# Shaping a minibinder to an ASCH domain

A tryptophan, set in a loop near the C-terminus, was the most distinctive residue of the site on this target, an ASCH domain-containing protein from Bacteroidota. The binder was an 86-residue helical miniprotein.

Target sequence: MNKVIVVSIKPEFANKIFDGSKRIELRKASPTVNPGDLMIVYSTSPVMAIIGVCKIQEVIKSSPKEIWEKHSDVLGIDEVRFNDYYSRSNFAVGIVIENSRRLRSNIPLGKIREQFPKFTPPQTFKYFSREWVSNSLTQA

Starting binder: MEEEEEEEEEEEDERFFRLLNRAFEQVKEYERENGIFLSEEDYEFLFFLFLAILVDYMESAEDEEEVLEYVKKIVELFIAYLKSKR

All structures and outcomes here were computed from models of the interface, not measured. Each mutant was made from, and compared with, the best design so far, called the template. Substitutions always refer to the binder.

## Helix 2 and the target's aromatic residues

With D13->L/F45->V/F48->I in place, the binder was predicted to underperform the starting design. Helix 1 lost a charge and helix 2 lost two aromatic rings. Neither design could be placed reliably on the target, so contacts offered no explanation.

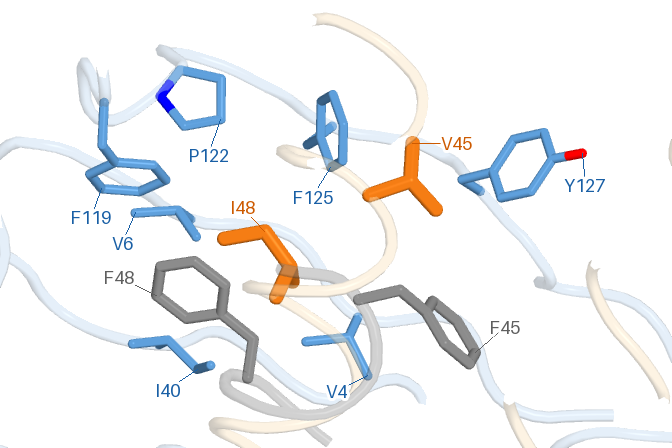
Binder F48->I and F45->V near target V4, I40 and F119, with old side chains gray, new ones orange and target residues blue. These views use one predicted model apiece and draw its polar contacts as dashes; the description keeps to bonds found in a majority of the models.

Following Y43->F/F47->Y/F78->Y, the binder was expected to bind more tightly, and it became the template. A credible complex emerged, with F43 and Y47 of helix 2 against target F116 and Y78 of helix 3 against the tryptophan, target W132. Aromatic rings pack well together, but which hydroxyl change mattered was unclear.

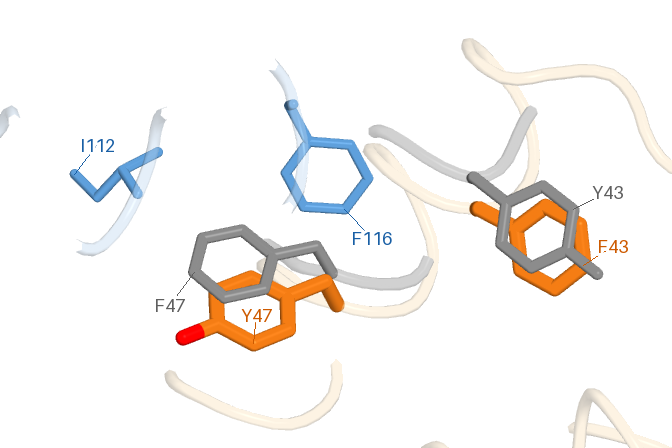
Binder F47->Y and Y43->F beside target I112 and F116.

## The surface around target W132

The F24->L/F45->T/I74->L mutant looked like an improvement in the model and was carried forward. Binder F45 had spread across target F128, S129, R130 and V133, whereas threonine touched only F128. Binder L46 now reached target W132, and L49 reached target V4 and R130, so the smaller residue may have let helix 2 settle. L74 met target V133, while position 24 released target Q115 and F116.

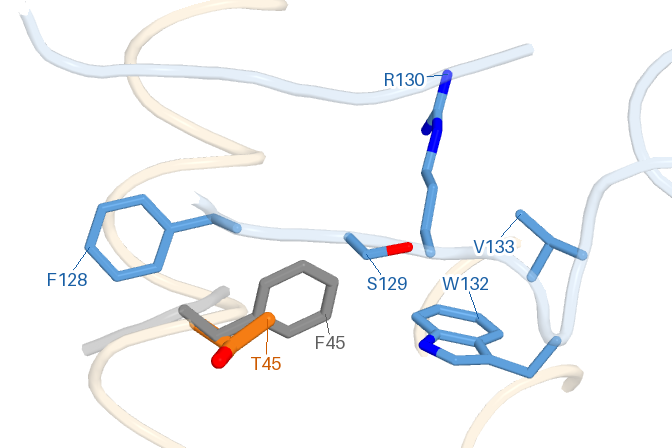
Binder F45->T among target F128, R130 and W132.

Given L77->A/Y78->K, the binder was predicted to bind better, and this mutant became the template. Both helix 3 positions still touched target W132, although A77 no longer reached target S136. Lysine can lay its methylene groups along an indole ring and leave its charge in water, but the contacts did not explain the gain.

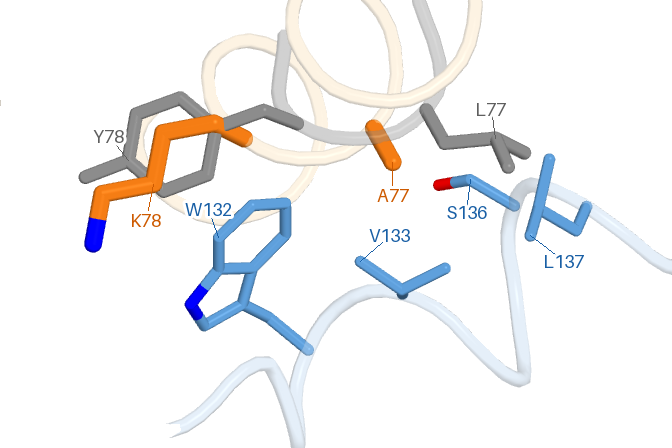
Binder L77->A and Y78->K beside target W132, V133 and S136.

## The middle of helix 2 and its flanks

With E9->W/L49->N/A52->F, the predicted binding fell far below the template's. Binder A52 had nestled against target V4, L38 and I40, all on strands, and phenylalanine exchanged V4 for V53. N49 hydrogen-bonded to target R130 but also lost V4, while W9 kept its predecessor's contact with target R104. Bulk and polarity probably both disturbed a close, nonpolar fit.

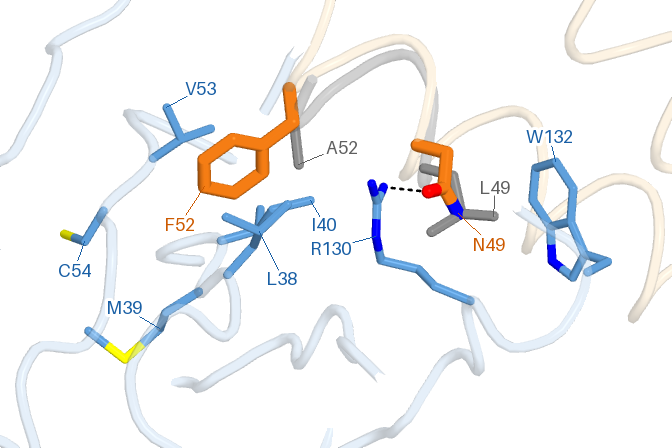
Binder A52->F and L49->N near target L38, I40, V53 and R130.

After F43->Y/E44->Q/F48->M, the binder was expected to hold less tightly. Binder F48 had packed among target V6, I40, F119 and F128, and methionine, more flexible and lacking a ring, lost V6. Neutral Q44 gave up a salt bridge to target K126 and contact with F128. Y43 stayed on target F116.

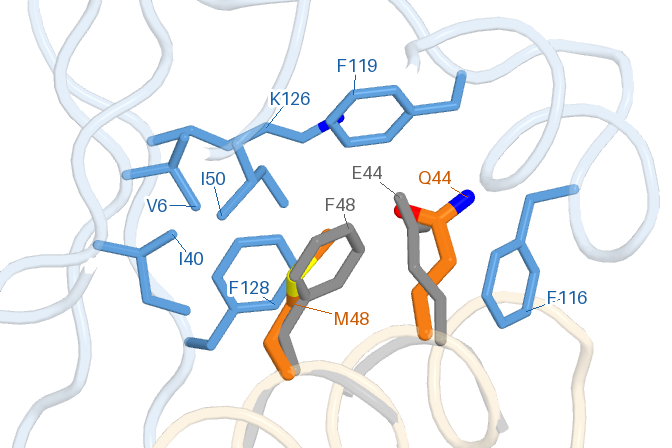
Binder F48->M and E44->Q near target V6, F119, K126 and F128.

The F48->M/A52->Q/Y81->V mutant was a large predicted step backward, with no dependable binding position. It removed the ring at 48, brought an amide to the hydrophobic patch facing 52, and shortened a helix 3 residue that had leaned on target W132. Any of these could have contributed.

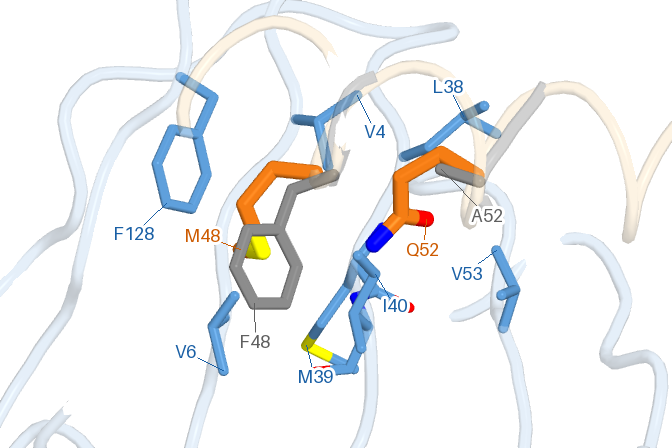
Binder F48->M and A52->Q, overlaid on the template's pose, near target V4, L38, I40 and F128.

When given E12->V/Y47->L/E59->S, the binder was predicted to bind far worse, and its placement became uncertain. In the template, E12 of helix 1 had formed a salt bridge with target R104, loop residue E59 had rested against target R101, and Y47 had covered target F116. Two acids near arginines and an aromatic contact were thus altered together.

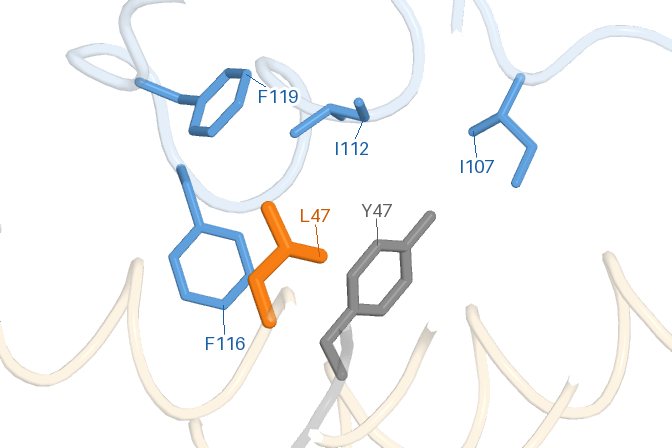
Binder Y47->L near target I112, F116 and F119.

Carrying D13->G/F43->Y/A52->V, the binder fell well short of the template in the model. Glycine lost the aspartate's hydrogen bond to target S105 and its packing on R104, while Y43 remained on target F116. V52 added target V53 to the alanine's contacts, yet binder Y81 came away from target W132. Even valine may have been bulky enough to shift the binder.

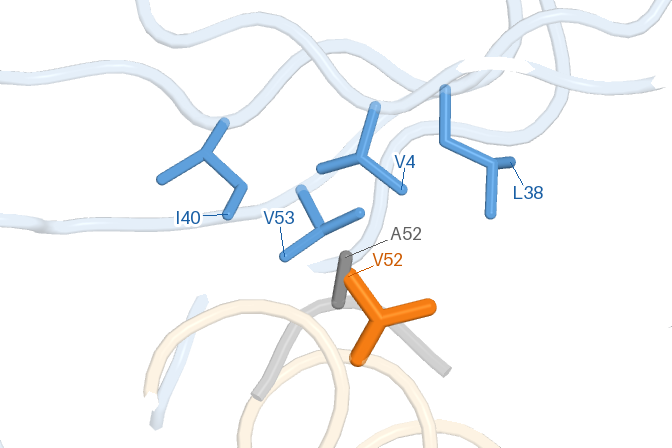
Binder A52->V against target V4, L38, I40 and V53.

Following E9->Y/E12->W/T45->F, much weaker binding was expected. Y9 left target R104, and W12 traded the salt bridge there for packing on target L103 and R104. The restored F45 extended beyond target F128 to S129, R130 and W132. As before, the design with threonine fared better in the model despite that residue's smaller footprint, although other positions changed both times.

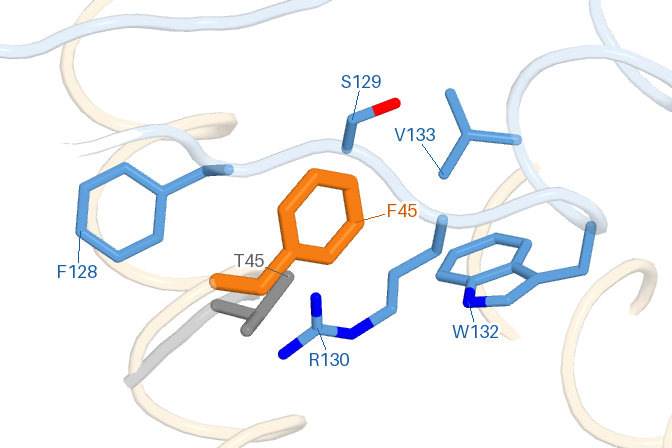
Binder T45->F among target F128, S129, R130 and W132.

The F48->Y/L51->R/Y81->W mutant looked far poorer in the prediction and could not be docked convincingly. Binder L51 had lain against target I40, I50 and I107, where an arginine's charge would be costly to bury. Y48 likewise brought a hydroxyl to a nonpolar pocket, and W81 enlarged the ring that had faced target W132.

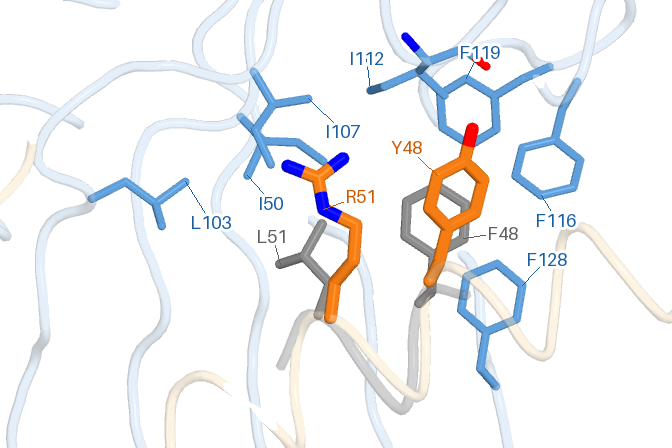
Binder F48->Y and L51->R, overlaid on the template's pose, near target I50, I107, F119 and F128.

Once given F17->Y/F43->A/A52->K, the binder was predicted to bind much worse, again without a reliable pose. Binder F17 had touched target I107, and F43 had supplied a ring to target F116. Lysine at 52 probably suited the tight space by target V4, L38 and I40 in neither size nor charge.

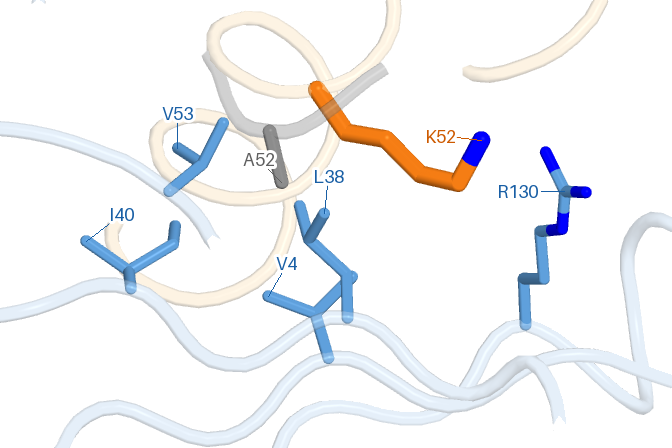
Binder A52->K near target V4, L38 and I40.

With A52->V/E59->K/K78->W in place, the modelled binder greatly underperformed the template. V52 again reached target V53, and its neighbor L51 lost target I40, consistent with crowding. K59 set a positive charge beside target R101, which presumably repelled it. W78 simply retained the contact with target W132.

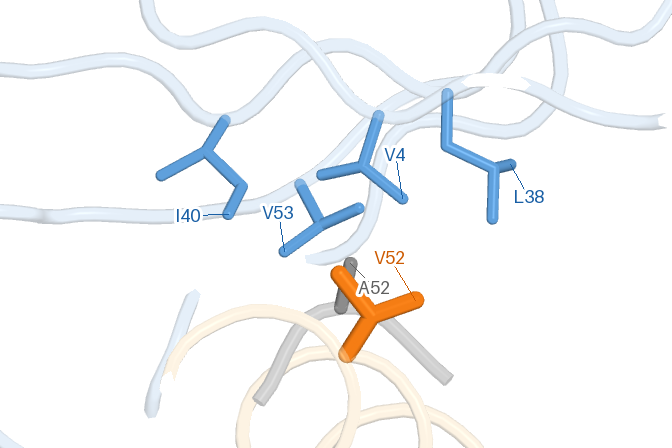
Binder A52->V beside target V4, L38, I40 and V53.

## The edges of the interface

After E12->P/F17->H/L74->I, the binder was expected to bind far more tightly, and it became the template. Position 74, isoleucine once more, moved from target V133 to R130, which binder L49 also regained. P12 and H17 gave up target R104 and I107, respectively, and binder E44 lost its salt bridge to target K126. Proline can stabilize the start of a helix, but the contacts did not account for so large a gain.

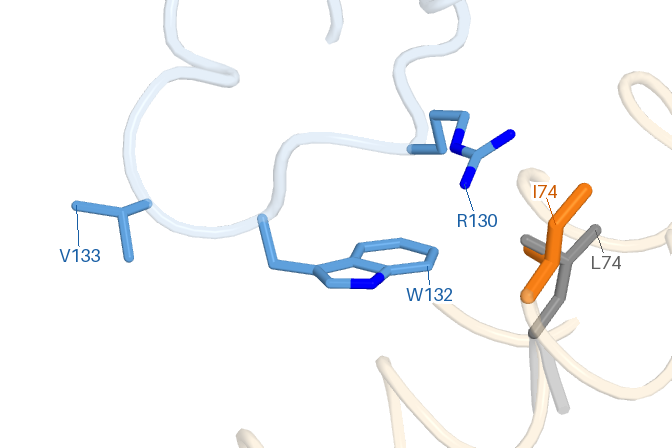
Binder L74->I near target R130, W132 and V133.

The P12->D/E14->I/F48->M mutant was a large setback in the model. D12 only grazed target R104, and position 14 stayed clear of the target. M48 gained target I50 but lost F116, which the ring had reached in this template. Hydrogen bonds from binder D13 to the backbone of target R104 and from binder Y70 to target R130 also disappeared.

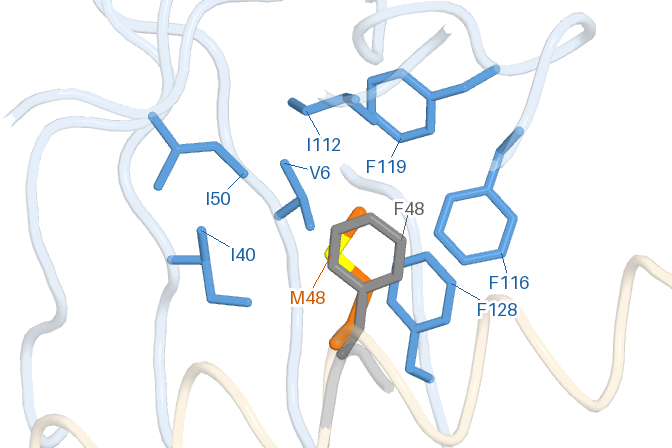
Binder F48->M among target I40, I50, F116, F119 and F128.

Given L46->F/I53->Y/Y81->A, the binder was predicted to bind far worse. Positions 46 and 81 both lost target W132, and position 53 shifted from target M1 to L38. Binder Y70 and I74 also let go of target R130. Loosened packing on this flank was a plausible cause, and the return of the salt bridge to target K126 did not rescue the design.

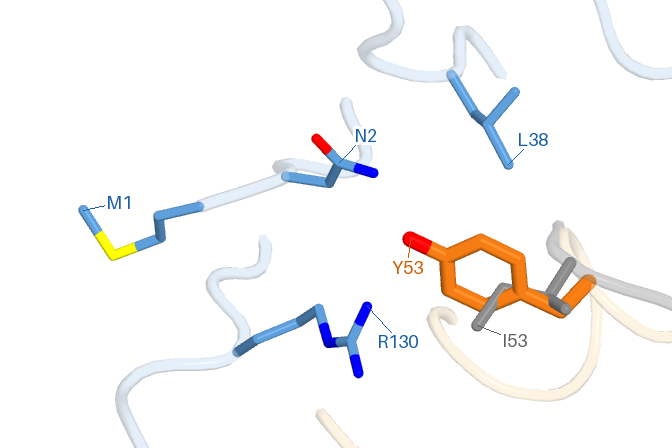
Binder I53->Y near target M1, L38 and R130.

## The assembled interface

The best design overall was the E12->P/F17->H/L74->I mutant, with a confidently modelled interface and far better predicted binding than the start. Its net substitutions were E12->P/F17->H/F24->L/Y43->F/F45->T/F47->Y/L77->A/F78->K.

Final binder: MEEEEEEEEEEPDERFHRLLNRALEQVKEYERENGIFLSEEDFETLYFLFLAILVDYMESAEDEEEVLEYVKKIVEAKIAYLKSKR

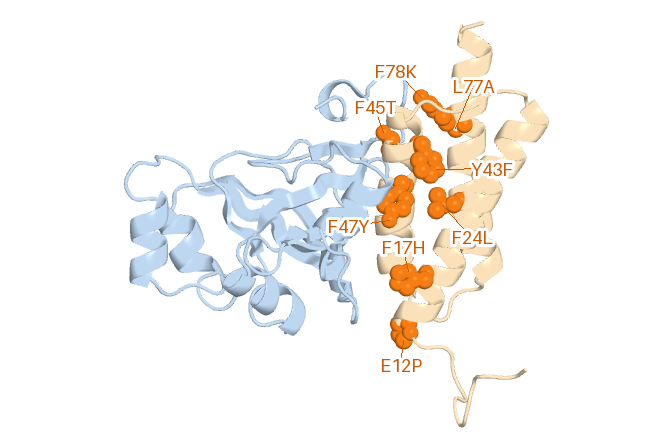
The final complex, with the target pale blue, the binder pale orange and side chains that differ from the start as orange spheres.

No substitution was tested alone, so the preferences were inferred from combinations. The predictions favored a helix 2 that carried the interface on closely fitted, mostly nonpolar side chains: phenylalanine at 48 among target I40, F116, F119 and F128, leucines at 49 and 51, and a small alanine at 52 against target V4, L38 and I40. Binder F43 and Y47 supplied rings to target F116, while threonine sufficed at 45.

On one flank, the models favored surrounding target W132 with binder L46, K78 and Y81, and meeting target R130 with binder Y70 and I74. On the other, they favored acidic residues at the basic rim, with binder E11 and D13 at target R104, D56 at target K55, and E59 at target R101.

The predictions argued against enlarging binder position 52, replacing F48 or Y81, putting charge at 51, or placing a positive residue opposite target R101. They consistently favored the designs with a small residue at 52, even when a larger one touched more of the target.